# Substitutions in a helical minibinder against a bacteriophage protein

A tryptophan, separated from a second tryptophan by a single serine, stood out on one strand of the target, a bacteriophage protein. The binder was a 65-residue miniprotein with two helices joined by a loop.

Target sequence: MRKNRRFTVEDLKEYSISKGYVLEFHRYKKVFTLRKAENPASWSWVYFPHTEDKLVELVDDLTYEGWLIAIDKTITEISEPDKINL

Starting binder sequence: MSLRRRIQIAIVKHRLRRTMRRFAQFKKEVEQASREEMMKWVPERAEYRRRLRALDARIRALEAQ

Predicted complex (target, then binder):
């Protein structure tokens, strides 16, 4: 059986903050959000890596590598409106 | 660049700014919503994002002419 890397929510938060984003868990809604630390209005839900319609609800929904992909994807999605130059 | 082209760009920029404001308001409302309500709005978020990308692409195409 292939070993999955052991990780904690703090590991995910550290990865996110290293990129300038804050990862939060919203307990009652059972969703994770990422938001730009310097502009909290720039935010998105965290989705599973290969879908735009399934939200990650639990830390254990993804492996560590899956989480990094999901975080990177979400960061890209948050940045798209910020790249619009008016 | 022709006057007609400048007017077209201004119109699409206006629509883009309006759509961005509506998306910002939508995001605020989603943050206040229950989980059940939030799940109904997942497709709506996707539509906002698609529309923003389309408007931006149209502006870039008009400016490249």
């Amino acid at each position: 059986m292939r070993k999955n890397r052991r990780f904690t929510v703090e590991d995910l938060k550290e990865y996110s903050i290293s990129k300038g984003y804050v990862l939060e868990f919203h307990r009652y809604k059972k969703v994770f959000t990422l938001r730009k630390a310097e502009n909290p209005a720039s935010w998105s839900w965290v989705y599973f890596p290969h879908t735009e319609d399934k939200l990650v609800e639990l830390v254990d929904d993804l492996t560590y590598e899956g989480w990094l992909i999901a975080i990177d994807k979400t960061i890209t999605e948050i940045s798209e409106p910020d790249k619009i130059n008016l | 660049m022709s006057l007609r082209r400048r007017i077209q760009i201004a119109i699409v920029k206006h629509r883009l700014r309006r759509t961005m404001r509506r998306f910002a308001q939508f995001k605020k409302e989603v943050e206040q919503a229950s989980r059940e309500e939030m799940m109904k709005w997942v497709p709506e978020r996707a539509e906002y994002r698609r529309r923003l990308r389309a408007l931006d692409a149209r502006i870039r195409a008009l400016e490249a002419q």

Every structure and every verdict on binding came from computer modelling of the interface, not from measurement. Each round made one substitution in the working design, the best sequence up to that point, and compared the two.

## Round 1: A33D

Binder A33, in the loop, became aspartate. The starting design could not be placed reliably on the target, so the alanine had no assignable contacts. The A33D variant was predicted to bind worse. It also lacked a reliable placement, leaving the decline unexplained, and was set aside.

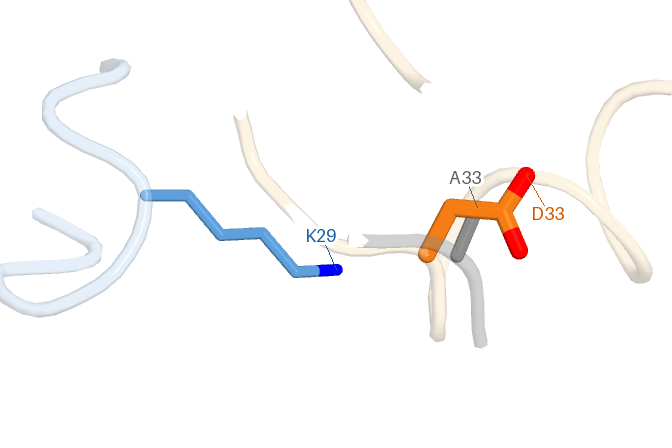
A33D beside target K29, with the old side chain gray, the new one orange and the target blue. Only one of the repeated predictions is pictured each time, with dashes for its possible hydrogen bonds; some don't hold up in repeat predictions, and the text doesn't count them.

## Round 2: R53Y

Binder R53 in helix 2, likewise without known partners, became tyrosine. Against the working design, its predicted binding was judged equivalent. The tyrosine lay against target E80, but that contact brought no evident advantage, and arginine stayed.

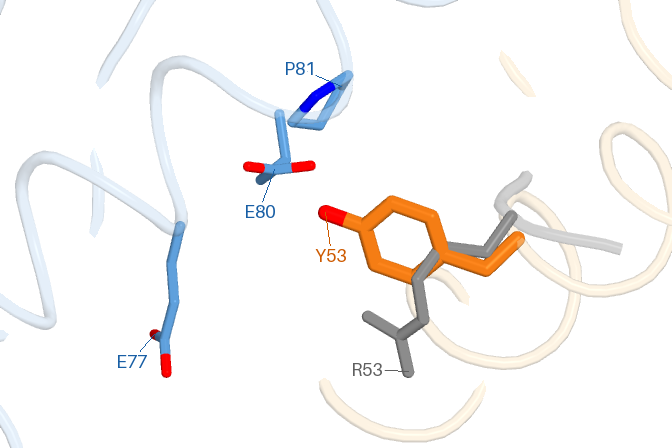
R53Y with target E77, E80 and P81.

## Round 3: R49Q

Glutamine replaced binder R49, another helix 2 residue with undefined contacts. The computed affinity was raised. The binder now had a credible placement, in which Q49 hydrogen-bonded to the backbone of target E77. The shorter, neutral amide may have fitted against this target helix more easily than arginine did. R49Q entered the working design.

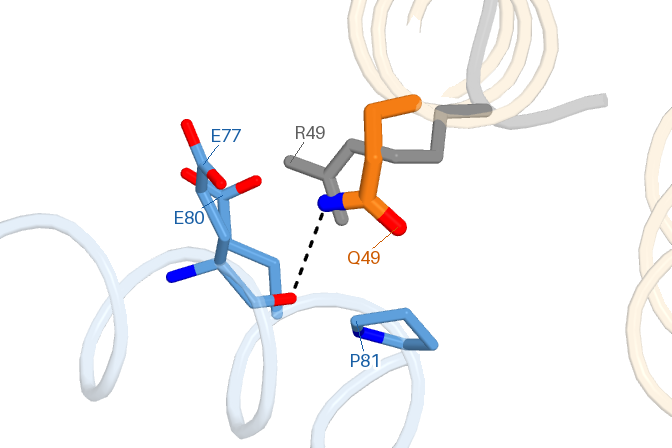
R49Q with target E77, E80 and P81.

## Round 4: M38K

Binder M38 in helix 2, which nestled against target K29, V31 and W45, became lysine. The substitution was expected to leave the binder far less able to bind. No dependable complex emerged, and methionine was kept. Lysine probably brought a charge into a largely nonpolar contact, next to the already positive target K29.

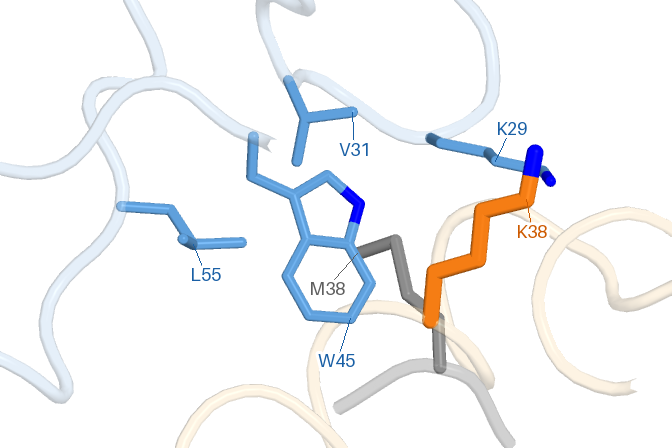
M38K laid onto the earlier design's pose, with target K29, V31, W45 and L55.

## Round 5: L16F

Binder L16 in helix 1 touched I84 and L86 in the target's C-terminal tail. Under L16F, the modelled interface became far weaker. The binder lost its defined position, suggesting that a rigid ring, although hydrophobic, was too bulky for the space leucine occupied. Leucine stayed.

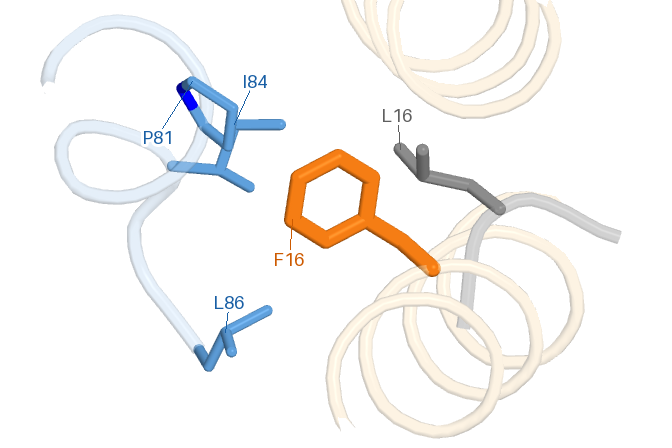
L16F with target P81, I84 and L86.

## Round 6: D56N

Binder D56 in helix 2, which only grazed target I84, became asparagine. The variant came out behind the working design in the prediction and was dropped.

N56 rested more fully on target I84. Binder K13 gained a hydrogen bond to the backbone of target N85, binder M20 met target P81, and binder K27 moved its hydrogen bond from the backbone of target A41 to that of W43. However, binder V30 and V42 lost their packing against target W43 and L55, respectively, and those losses may have outweighed the gains.

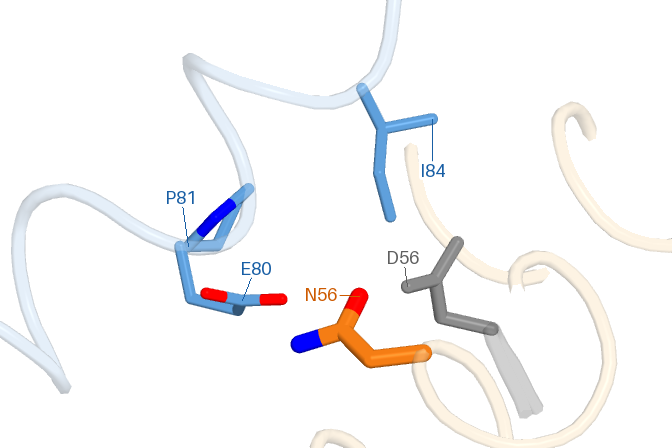
D56N with target E80, P81 and I84.

## Round 7: K13L

Leucine replaced binder K13, a helix 1 residue lying against target L86. The K13L variant was predicted to bind far worse, and it could not be positioned with confidence. Lysine was retained. Its long reach or its polar tip may have suited the target's tail in a way that a branched hydrocarbon could not.

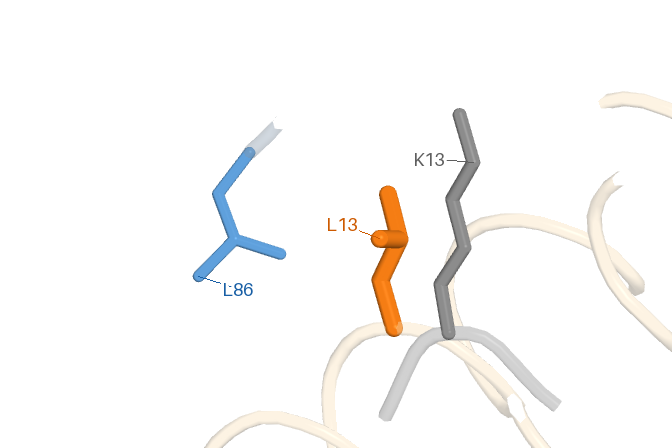
K13L with target L86.

## Round 8: L52F

Binder L52 in helix 2, in contact with target P81, became phenylalanine. Its predicted binding was judged worse than that of the working design. There was no trustworthy complex to inspect, but the larger ring plausibly crowded the proline. Leucine remained.

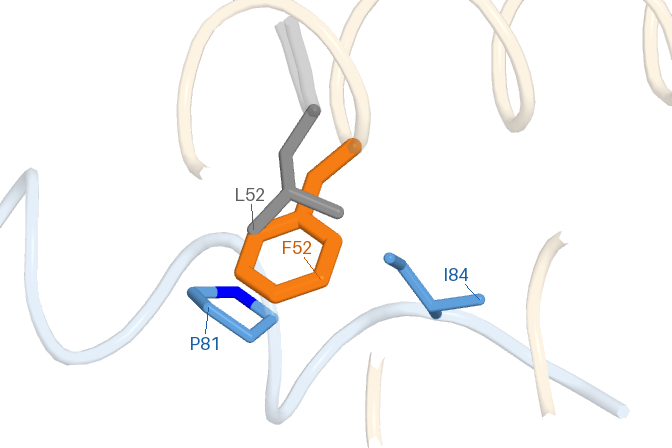
L52F with target P81 and I84.

## Round 9: E31Q

Binder E31 in helix 1 formed a salt bridge with target R35, leaned on target W43 and made a backbone hydrogen bond to target K29. With E31Q, the computed affinity was lowered, and the binding geometry became uncertain. Because glutamine preserves glutamate's size but not its charge, loss of the salt bridge was the likeliest cause. Glutamate was kept.

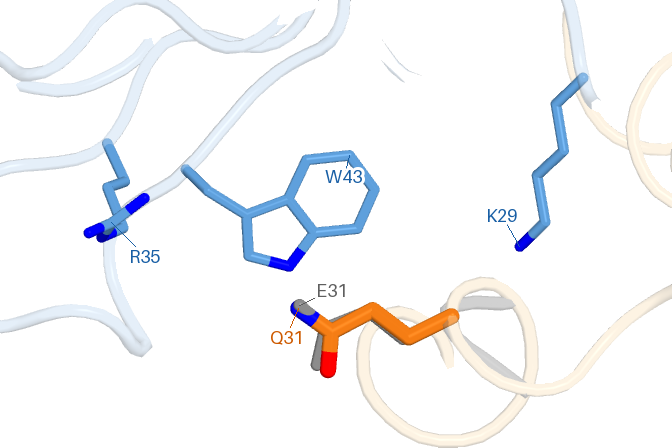
E31Q with target K29, R35 and W43.

## Round 10: L16Y

Binder L16, still against target I84 and L86, became tyrosine. This was expected to leave the binder far less able to bind, and no reliable placement was found. Tyrosine and phenylalanine had now fared alike, which pointed to the bulk of the ring more than to the hydroxyl. Leucine again stayed.

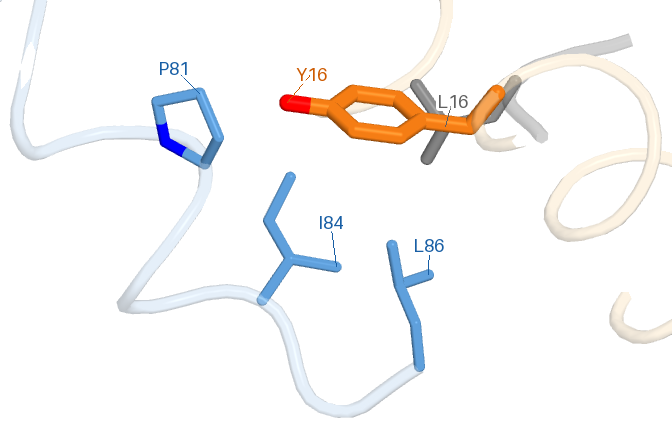
L16Y with target P81, I84 and L86.

## Round 11: R45F

Binder R45 in helix 2 hydrogen-bonded to target S44 and the backbone of target W43, while lying along target S44 and W45. Under R45F, the modelled interface became far stronger.

Phenylalanine gave up the hydrogen bonds and packed across target W43, S44 and W45. This tryptophan-rich strand apparently suited a flat, nonpolar ring better than a charged group, which is costly to withdraw from water. Elsewhere, binder K13 reached target I84, and binder M20 reached target P81 and D82. Binder L16 and R17 parted from target L86, and binder K27 lost its bond to the backbone of target A41. The working design became R49Q+R45F.

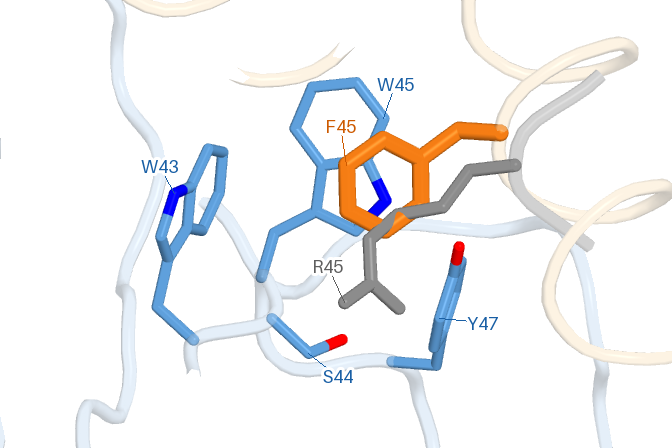
R45F with target W43, S44, W45 and Y47.

## Round 12: D56I

Isoleucine replaced binder D56, which now touched target E80 and I84 and held its negative charge close to that of E80. The variant came out far ahead of the working design in the prediction.

I56 fitted against target E80, P81 and I84. Binder K13 exchanged its contact with target I84 for one with L86 and a hydrogen bond to the N85 backbone. Binder R60 met target I84, while binder M20 left target D82 and N85. Relief of repulsion may have helped, but neutral asparagine had done worse than aspartate, albeit before R45F. Added nonpolar packing was therefore the more persuasive explanation. D56I was carried forward.

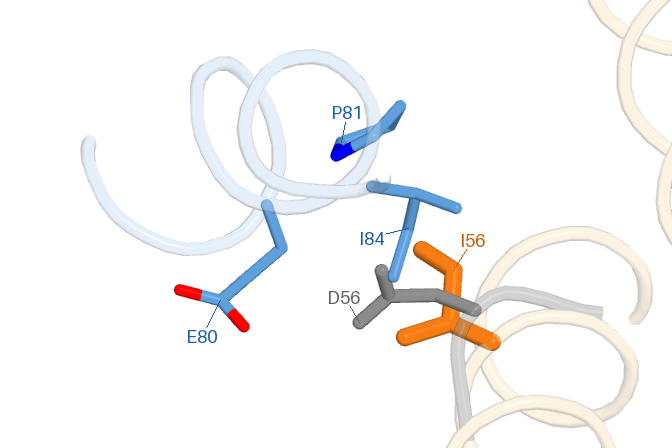
D56I with target E80, P81 and I84.

## Round 13: R17M

Binder R17 in helix 1, which touched target L86 in the current model, became methionine. The R17M variant was predicted to bind about as well. Methionine made the same contact, implying that a long side chain sufficed with or without a charge. The working design kept arginine.

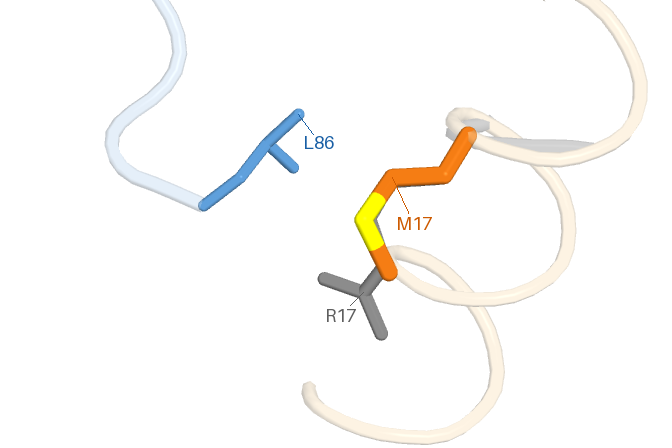
R17M with target L86.

## Round 14: M38L

Leucine replaced binder M38 at its contact with target K29, V31 and W45. Predicted binding was judged equivalent, and methionine stayed. Leucine reached the same partners, supporting the idea that lysine's charge had caused the earlier loss.

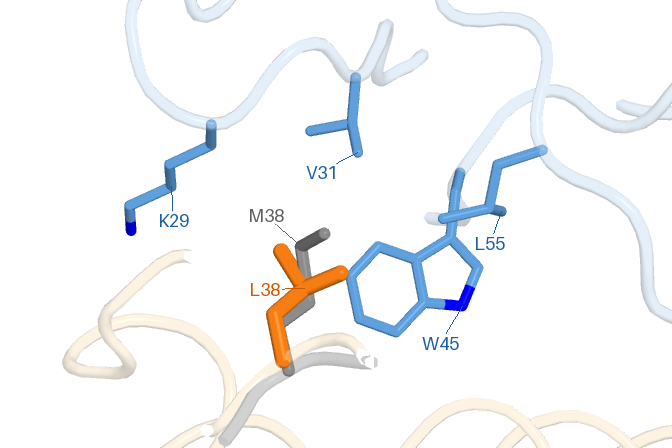
M38L with target K29, V31, W45 and L55.

## Round 15: M38I

Binder M38, with those same partners, next became isoleucine. The computed affinity was neither raised nor lowered. Isoleucine held on to target K29 and W45 but not V31, so nonpolar character seemed to matter more here than exact shape. The substitution was not adopted.

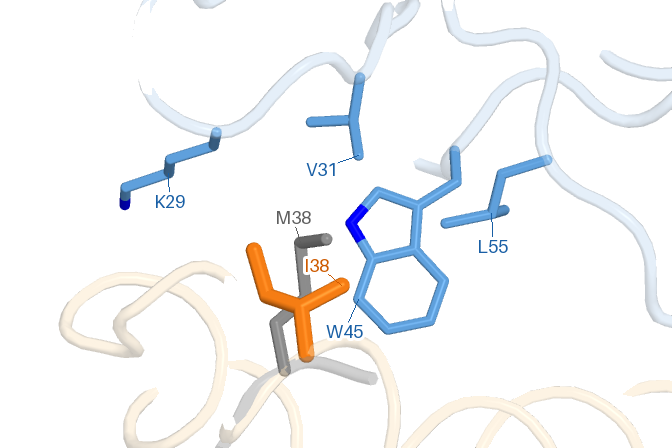
M38I with target K29, V31, W45 and L55.

## Round 16: R35Q

Binder R35 in helix 2 lay against target K29, hydrogen-bonded to its backbone and formed a salt bridge with target E57. R35Q was expected to leave the binder less able to bind. Glutamine preserved only the packing, presumably lacking the length and charge for the polar interactions. Arginine was retained.

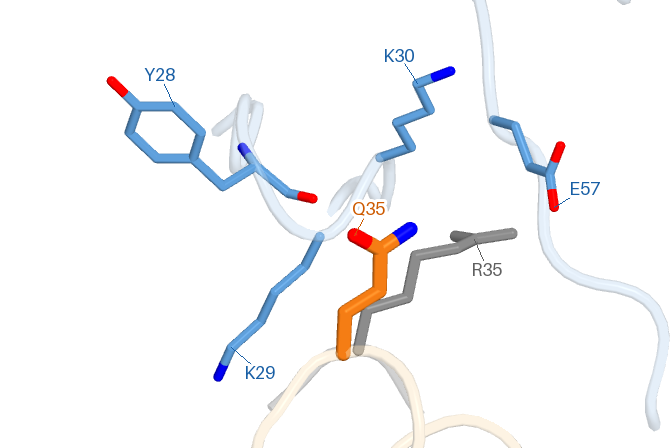
R35Q with target Y28, K29, K30 and E57.

## Round 17: I59V

Binder I59, late in helix 2, rested on target I84. Under I59V, the modelled interface became neither stronger nor weaker. The smaller valine scarcely reached I84, suggesting that this peripheral contact contributed little. Isoleucine remained.

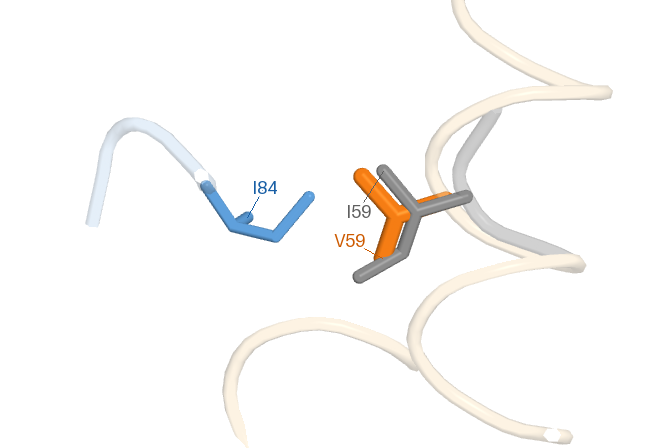
I59V with target I84.

## Round 18: F45L

Binder F45, spread across target W43, S44 and W45, became leucine. The variant came out far behind the working design in the prediction.

Leucine touched only target W45. Binder V30 also lost its packing against target W43, binder E31 its hydrogen bond to that residue, and binder V42 its contact with target W45. Hydrophobicity alone thus seemed insufficient, and the broad ring probably helped to seat the neighboring side chains as well. Phenylalanine was kept.

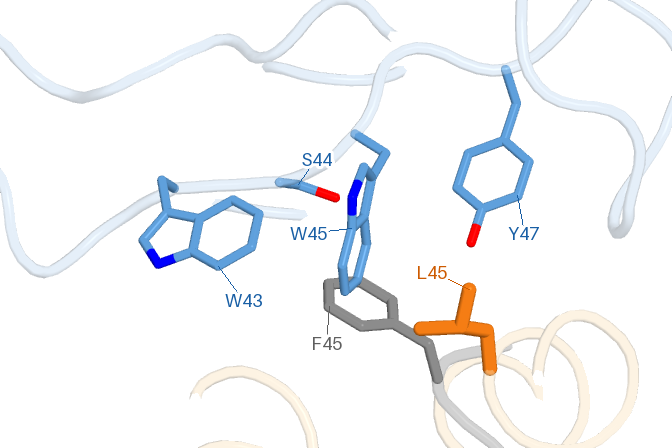
F45L with target W43, S44, W45 and Y47.

## R45F+R49Q+D56I

The best design overall carried R45F+R49Q+D56I and was predicted to bind far better than the start, with a confidently modelled interface.

Final binder sequence: MSLRRRIQIAIVKHRLRRTMRRFAQFKKEVEQASREEMMKWVPEFAEYQRRLRALIARIRALEAQ

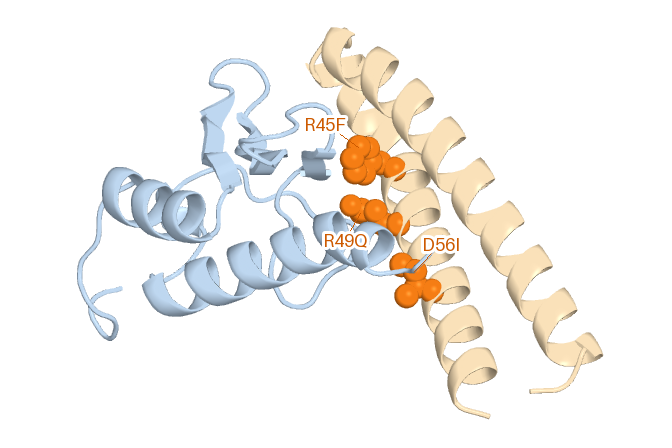
The whole final complex, with the target pale blue, the binder pale orange and the side chains changed by R45F+R49Q+D56I as orange spheres.

## What the target favored

The predictions favored nonpolar cover for two target patches. Around target V31, W43 and W45, they preferred phenylalanine at binder position 45 and methionine, leucine or isoleucine at 38, with binder V30 and V42 alongside. Around target P81, I84 and L86, they preferred aliphatic residues at binder positions 16, 52 and 56, together with lysine at 13. Binder positions 17 and 59 tolerated the substitutions tried.

Around these patches, the models favored complementary polar groups: binder E31 opposite target R35, binder R35 opposite target E57, and glutamine at binder position 49, which in the final complex hydrogen-bonded to target S44 and Y47. Binder R50, R53 and R60 added salt bridges to the target's acidic E52, E77 and E80, although the worth of those bridges was not isolated.

The predictions argued against aromatic rings at binder positions 16 and 52, lysine at 38, arginine or leucine at 45, aspartate or asparagine at 56, and removal of the charges at 13, 31 and 35.